Researcher: The target is the addiction module toxin RelE from Nitrospirillum: MRVILTPQAQAEYIEAIEWYRQQAPGLDKRLRAAFADTRKRIAAGPLRFPSTIGGTRRARLRDFPYLVIYRLAGDTIQVVAFFHTSRRPRQWQRRM

The starting nanobody, numbered sequentially along its chain, is: EVQLQASGGGFVQPGGSLRLSCAASGAIGRFIGSGWFRQAPGKEREFVSAIGSGSGNSHYYADSVKGRFTISRDNSKNTVYLQMNSLRAEDTATYYCAWFIQDEDGDINPYWGQGTQVTVSS

This is the structural model for those sequences.
Amino acid sequence: MRVILTPQAQAEYIEAIEWYRQQAPGLDKRLRAAFADTRKRIAAGPLRFPSTIGGTRRARLRDFPYLVIYRLAGDTIQVVAFFHTSRRPRQWQRRM
Amino acid sequence: EVQLQASGGGFVQPGGSLRLSCAASGAIGRFIGSGWFRQAPGKEREFVSAIGSGSGNSHYYADSVKGRFTISRDNSKNTVYLQMNSLRAEDTATYYCAWFIQDEDGDINPYWGQGTQVTVSS
Repeated sequence: MRVILTPQAQAEYIEAIEWYRQQAPGLDKRLRAAFADTRKRIAAGPLRFPSTIGGTRRARLRDFPYLVIYRLAGDTIQVVAFFHTSRRPRQWQRRM
Repeated sequence: EVQLQASGGGFVQPGGSLRLSCAASGAIGRFIGSGWFRQAPGKEREFVSAIGSGSGNSHYYADSVKGRFTISRDNSKNTVYLQMNSLRAEDTATYYCAWFIQDEDGDINPYWGQGTQVTVSS
């Protein structure tokens, strides 16, 4: 399956990478690896993750407090949010 | 290895315009998206605008620049542009471009350009 990130998801992902880079050496690399792992798990079973609003589903990163909010469009996984679990869900839901 | 060349910064009076460019070269994988970020002295880096690779080439802008800035992409030149109109003193910052590229292993990696300075002053 192909993966795309919406522009807002891109912004959220880059902000997370930069934040963890500042916290400890290598933490940004671990975040990137966790996101890659999550994308592989989504590709292996796109319908196995819990549904959310607007035809989306959510997958939680291992070891990091982030959700990948995605929808399926044909053979494409569209990531609409890379979202910190402490933030109010309404912030990504209004993109729907 | 992907290398990014950012250009187009400079000095401009309030109300003026500048066009930033971010050209990608090297072993370019699959384009996922690109965007602009800025950092003013004493402030954290903040998001400005992004453009995606999906159907419709969706765009997104920070509220502070919406209506004044336009992001665009020229696929034939592997270049992303930021047209900045109606510039204000608050837009003064170092502007950084980023590209997200999917490599042969499927990893989505961010690549950063060098910053380009934009100064809006009377």

Modeller: Every structure and outcome here is a prediction, with no measured affinity behind it.

Researcher: With F100→P and P110→N in CDR3, does the nanobody hold onto the target as well as before?

Modeller: No, it is predicted to hold far less well, and no reliable pose emerges. In the starting design, F100 lies against target Q10, Y13 and I14, and P110 against target I14, I17 and R32. Losing an aromatic ring and adding a polar amide probably spoils the cover over this largely hydrophobic patch. The start remains the incumbent, our best design so far.

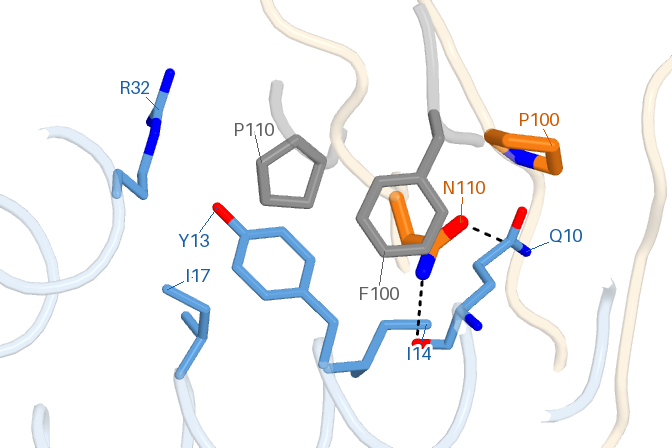
F100→P and P110→N by target Y13, I14 and I17, with old side chains gray, new ones orange and target residues blue. Dashes in these pictures mark polar contacts in a single prediction; the text counts only contacts that most of the models share.

Researcher: Is G33→T in CDR1, with G106→W and D107→Q in CDR3, harmful or helpful?

Modeller: Harmful, the predictions say. Binder G33 grazes target Q10, the G106 backbone hydrogen-bonds to target R39, and D107 brushes target A36 and R39. Added bulk or the lost negative charge could be responsible, but the mutant has no dependable pose to check. The incumbent stays.

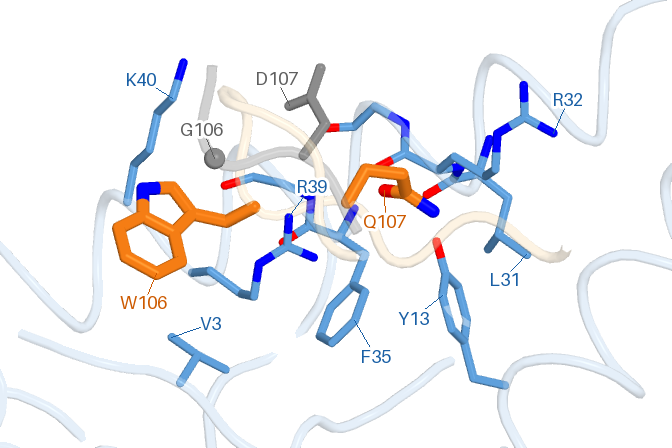
D107→Q and G106→W laid onto the earlier pose, near target R32, A36 and R39.

Researcher: Does it bind better with G56→D in CDR2 and G106→Y?

Modeller: Yes, predicted binding is better, and this becomes the incumbent. Y106 keeps the backbone hydrogen bond to target R39 and adds packing against target A36, R39 and K40, whose nonpolar carbons suit an aromatic ring. Binder D107 gains a salt bridge to target R32 and I108 reaches target Y13, although W112 slips off target E18. Position 56 makes no lasting contact either way, so tyrosine is the more visible explanation, but the swaps aren't separated.

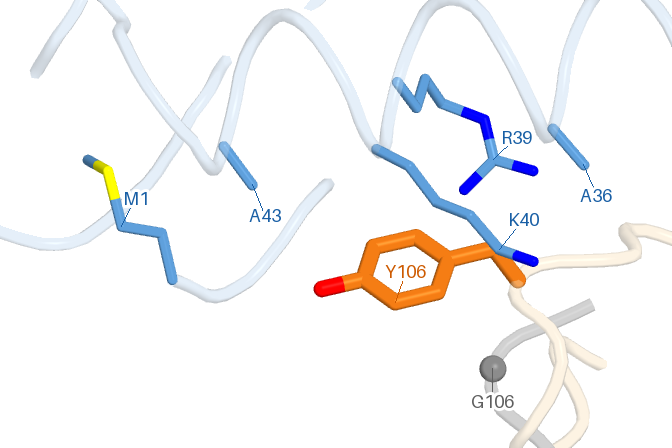
G106→Y beside target A36, R39 and K40.

Researcher: I'm worried A50→P in CDR2 might wreck binding. Should I be?

Modeller: Yes, binding is predicted to worsen, so we keep alanine. Both residues rest against target P7. Elsewhere, binder R45 gains contact with target E18, while Y106 loses target A36 and N109 stops packing against target R32. Proline may strain the local backbone and disturb how the binder sits.

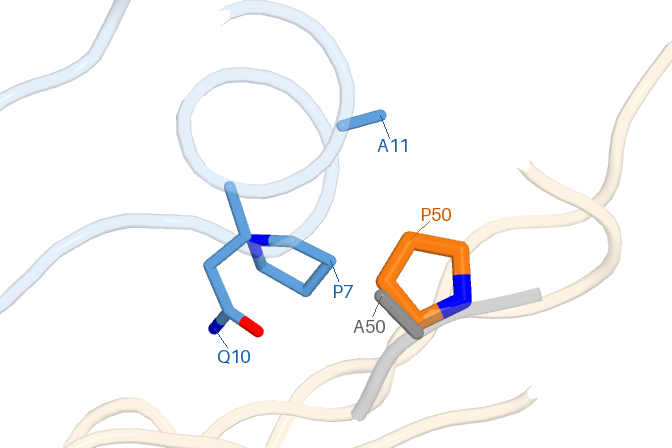
A50→P near target P7, Q10 and A11.

Researcher: Does the D105→S mutant, changed in CDR3, hold on as well?

Modeller: Yes, and even better in the model, making it the new incumbent. Aspartate and serine both only skim target A36 and K40, so the contacts don't explain the gain.

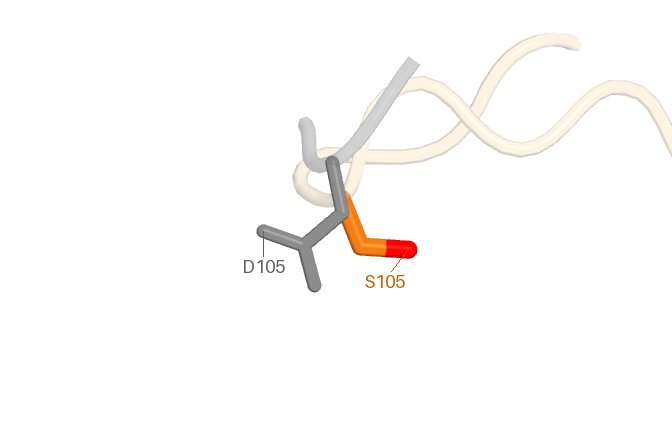
D105→S, with no target residue close enough to draw.

Researcher: Are S34→D in CDR1 and S53→I in CDR2 harmful or helpful?

Modeller: Apparently harmful to predicted binding, so both are dropped. The backbone hydrogen bond between binder S34 and target Q10 disappears, as does the faint touch of S53 on target I4. The pose shifts: binder I32 leaves target V3 and L5 for Q10, and E44 hydrogen-bonds to target W19. Neither new side chain finds a steady partner, and either could be the cause.

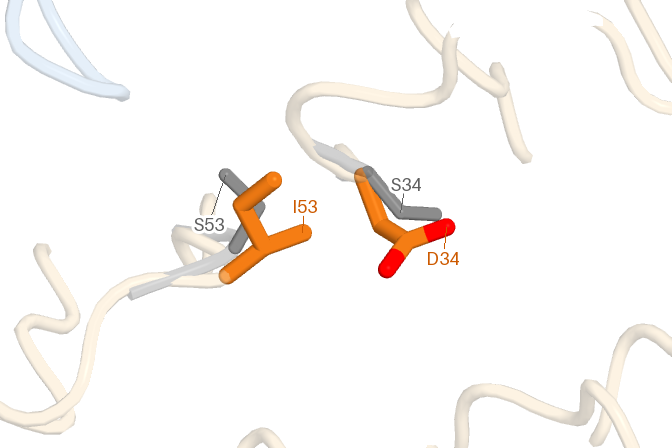
S34→D and S53→I, with the old binder laid onto the new pose and no target residue close enough to draw.

Researcher: Does it bind better with R30→N and G33→I in CDR1?

Modeller: No, the prediction is far worse, without a trustworthy pose. Binder R30 sits against target R2, so removing that positive charge might seem useful. But G33 is right by target Q10, and a branched side chain may not fit or may distort the loop. We keep the incumbent.

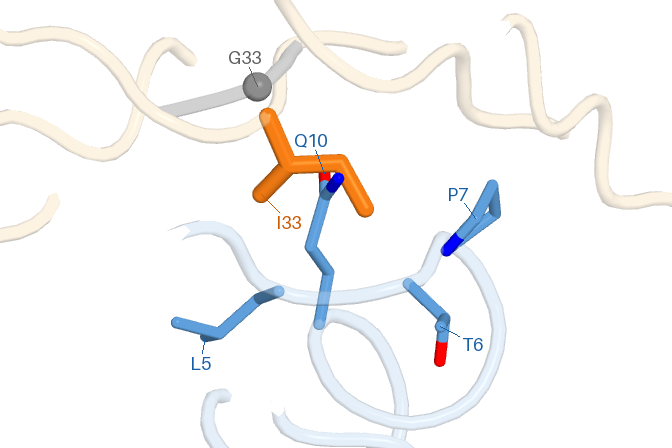
G33→I laid onto the earlier pose, near target L5, P7 and Q10.

Researcher: Should I worry about S58→L in CDR2 with I108→V in CDR3?

Modeller: Yes, binding is predicted to worsen sharply, and neither is kept. L58 meets target P7 more fully than serine does. The shorter V108 still touches target Y13, but loses the backbone hydrogen bond there and the packing on target R39. Binder F100 also loses target Y13. Isoleucine's reach may help seat CDR3, though L58 could share the blame.

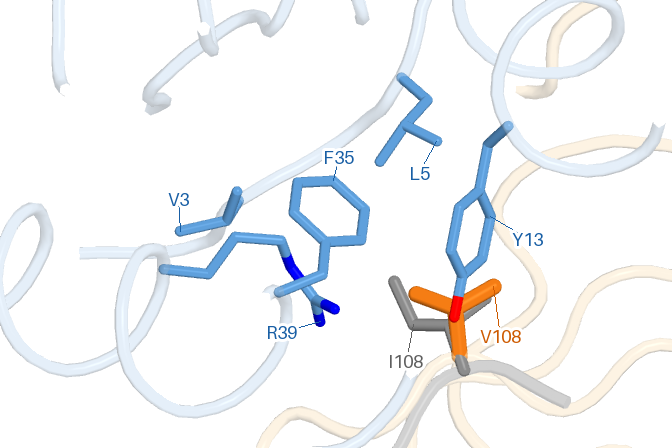
I108→V among target L5, Y13, F35 and R39.

Researcher: With R30→D and Y106→G, does it hold on as well?

Modeller: No, its predicted hold is much weaker. D30 removes the like-charge pairing with target R2 but forms no salt bridge in its place. G106 gives up tyrosine's packing on target A36, R39 and K40 and its backbone hydrogen bond, hardly reaching R39. The pose moves, and binder I32 leaves target V3 and L5. This fits a useful role for the ring without isolating it. The incumbent stands.

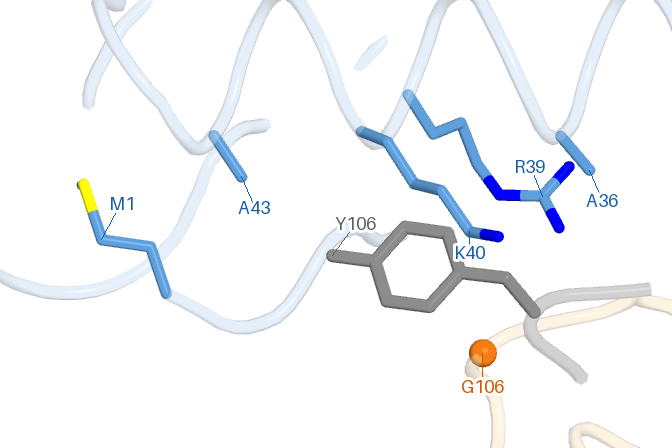
Y106→G beside target A36, R39 and K40.

Researcher: Is the combination of R30→E, G33→L and P110→R harmful or helpful?

Modeller: Very harmful by prediction, with no credible pose, so it is discarded. Arginine replaces a proline that covers target I14 and I17, putting charge by a hydrophobic patch and near target R32. The swaps facing target R2 and Q10 may contribute too. Every mutant that enlarges binder G33 has lost its pose, though always alongside other swaps.

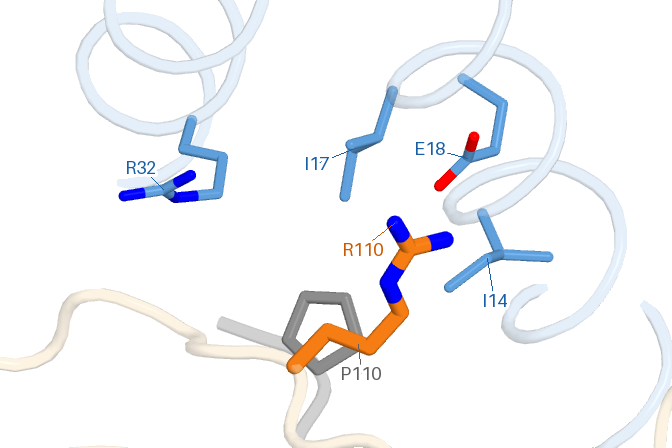
P110→R laid onto the earlier pose, near target I14, I17 and R32.

Researcher: Does it bind better with N57→D in CDR2?

Modeller: No, predicted binding is about the same. Neither side chain has a persistent target contact, so the new charge presumably has little to act on. We keep asparagine.

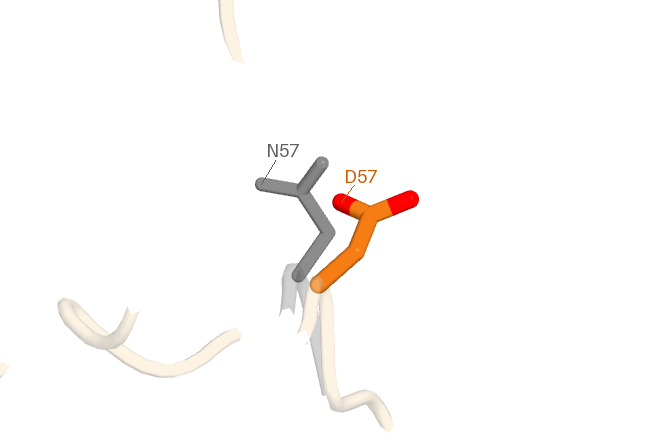
N57→D, with no target residue close enough to draw.

Researcher: Could N109→W and P110→W in CDR3 wreck binding?

Modeller: Yes, it is predicted to drop steeply, so the incumbent stays. W109 lies against target R32 but lacks asparagine's hydrogen bond to it. W110 keeps target I17 and loses I14. Binder Q102 switches from target R39 to the target's N-terminus, and I32 loses target V3 and L5. The large rings seem to displace a fit that smaller residues allow.

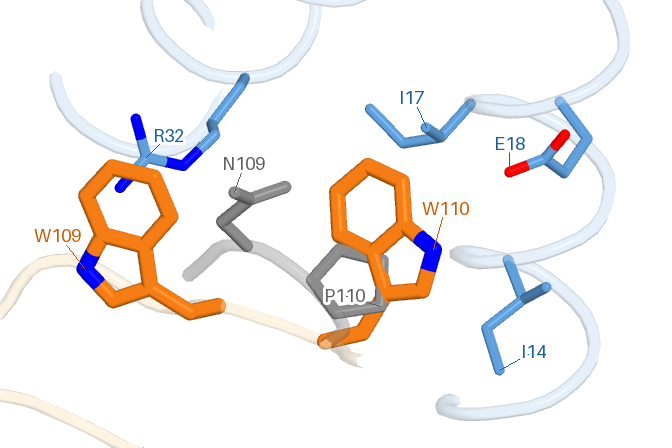
P110→W and N109→W by target I14, I17 and R32.

Researcher: Does the mutant with S58→I and N109→Y hold on as well?

Modeller: No, it holds far less well in the model and is set aside. I58 packs against target P7, while Y109 touches target R32 without the hydrogen bond. The binder repositions, losing the I32 contacts with target V3 and L5 and the S34 bond to target Q10. Both mutants with a bulkier 58 and both with an aromatic 109 fare badly, but none isolates either position.

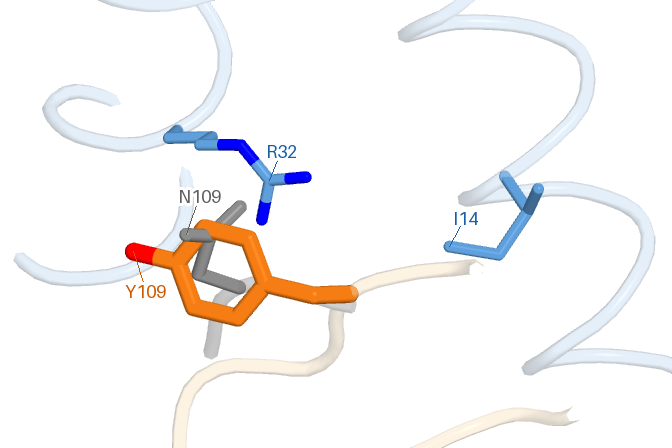
N109→Y near target I14 and R32.

Researcher: Are G29→S, R30→G and I32→V, all in CDR1, harmful or helpful?

Modeller: Neither, as far as the predictions go. V32 keeps the packing on target V3 and L5 and adds a hydrogen bond between its backbone and that of L5. G30 ends both the packing and the like-charge pairing with target R2, and position 29 stays clear of the target. Small gains and losses may cancel. The incumbent is unchanged.

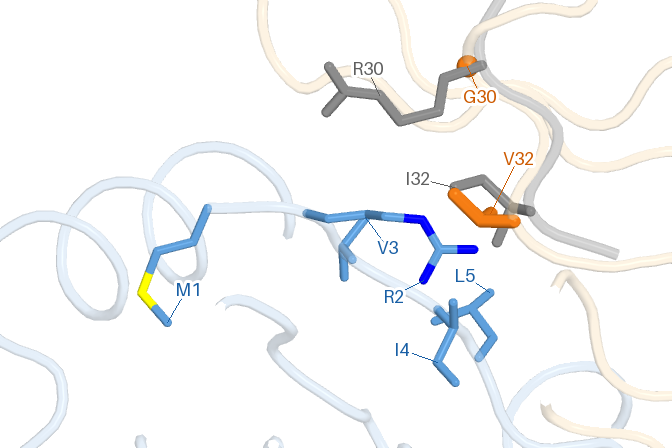
I32→V and R30→G by target R2, V3 and L5.

Researcher: Does it bind better with G29→S and I32→V plus I101→W in CDR3?

Modeller: Yes, it is predicted to bind better, and this becomes the incumbent. The pose shifts, with V32 leaving target V3 and L5 to pack against target Q10 and hydrogen-bond to it through the backbone. Binder S34 and I51 lose their bonds to target Q10. In the framework, F37 gains target E15 and E44 gains target W19. Binder R30 moves away from target R2, although R45 now nears target R21, another like charge.

Neither S29 nor W101 has a stable target contact. W101 may act indirectly by shaping CDR3, but the previous mutant also differs at position 30, so tryptophan can't take sole credit.

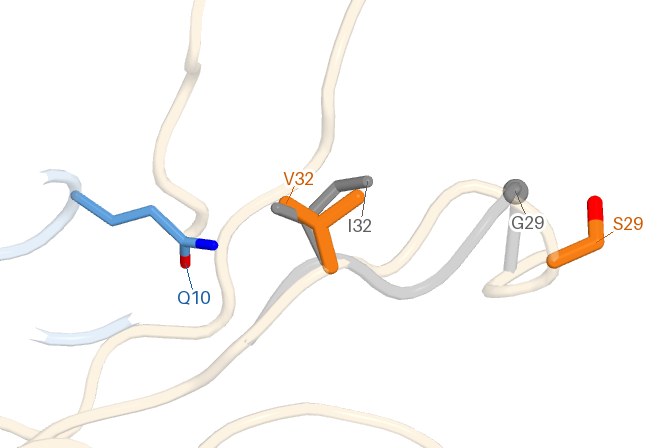
I32→V and G29→S with target Q10, the old binder laid onto the new pose.

Researcher: Is D56→L anything to worry about?

Modeller: Yes, binding is predicted to weaken, so aspartate stays. D56 only brushes target P7, and leucine makes no steady contact. Binder W112 also loses its hydrogen bond to target E18. A hydrophobic side chain may simply be ill suited to a spot with nothing to bury it against.

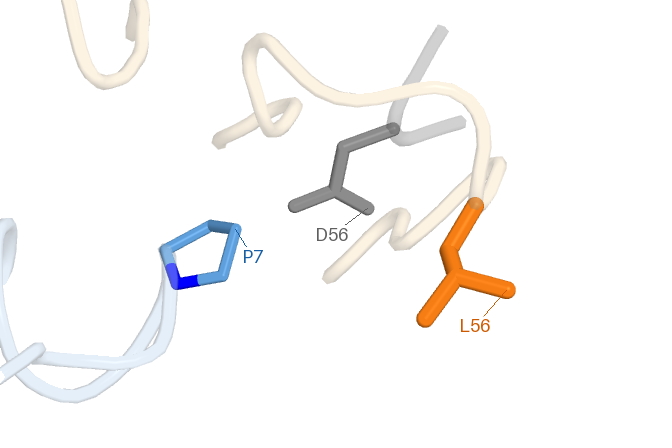
D56→L near target P7.

Researcher: Does the D56→H mutant hold on as well?

Modeller: No, it too is predicted to hold less well and isn't adopted. Only the light touch on target P7 is lost, which explains little. Since polar histidine fares worse as well, aspartate's charge or its effect on the loop may matter more than polarity alone.

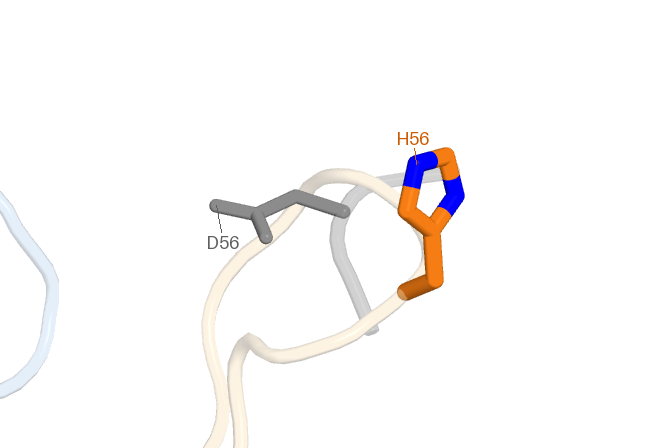
D56→H, with the old binder laid onto the new pose and no target residue close enough to draw.

Researcher: Is R30→G, with G54→P and N57→D in CDR2, harmful or helpful?

Modeller: Neither, judging by the prediction. None of these positions engages the target in this pose, before or after, which may explain the tolerance. Binder W112 loses its hydrogen bond to target E18 at no evident net cost. The incumbent stays.

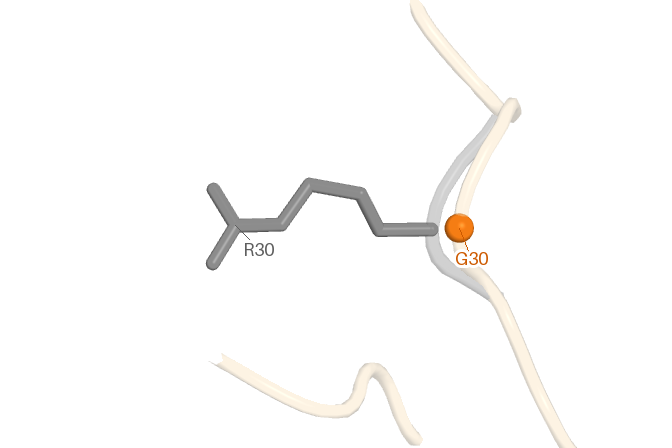
R30→G, with no target residue close enough to draw.

Researcher: Which design is best overall?

Modeller: The incumbent, carrying G29→S, I32→V, G56→D, I101→W, D105→S and G106→Y. It is predicted to bind far better than the start, with a confidently modelled interface. Its sequence is: EVQLQASGGGFVQPGGSLRLSCAASGAISRFVGSGWFRQAPGKEREFVSAIGSGSDNSHYYADSVKGRFTISRDNSKNTVYLQMNSLRAEDTATYYCAWFWQDESYDINPYWGQGTQVTVSS

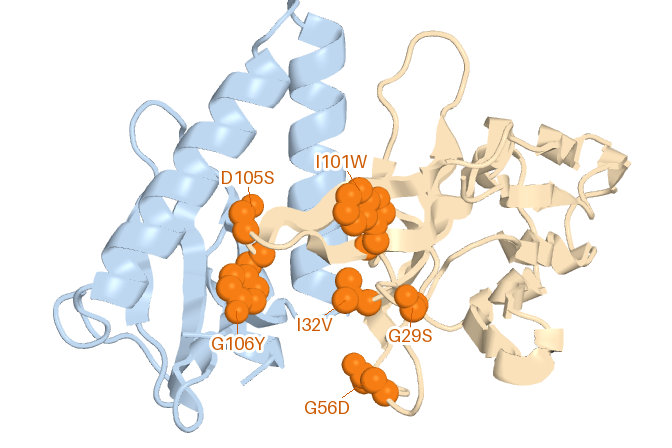
The final complex, target pale blue and binder pale orange, with side chains that differ from the start as orange spheres.

Researcher: What does this target want from a binder?

Modeller: The predictions favor hydrophobic cover for target I14, supplied by binder F37, F100, I108, P110 and W112. I108 also spans target L5, Q10 and Y13. Along the same helix, binder S58, Y60, V32 and F47 meet target P7, Q8, Q10 and A11, respectively.

They also favor polar partners around that core: acidic D107 and the N109 amide for target R32, the S105 backbone for target R39, and Q102 for the target V3 backbone. Tyrosine suits binder position 106, where it now rests on target R2 and V3, and aspartate beats leucine or histidine at 56.

Avoid proline at binder position 50. With less certainty, because those swaps came in groups, avoid enlarging G33 or S58, shortening I108, putting aromatics at 109, or replacing F100 or P110.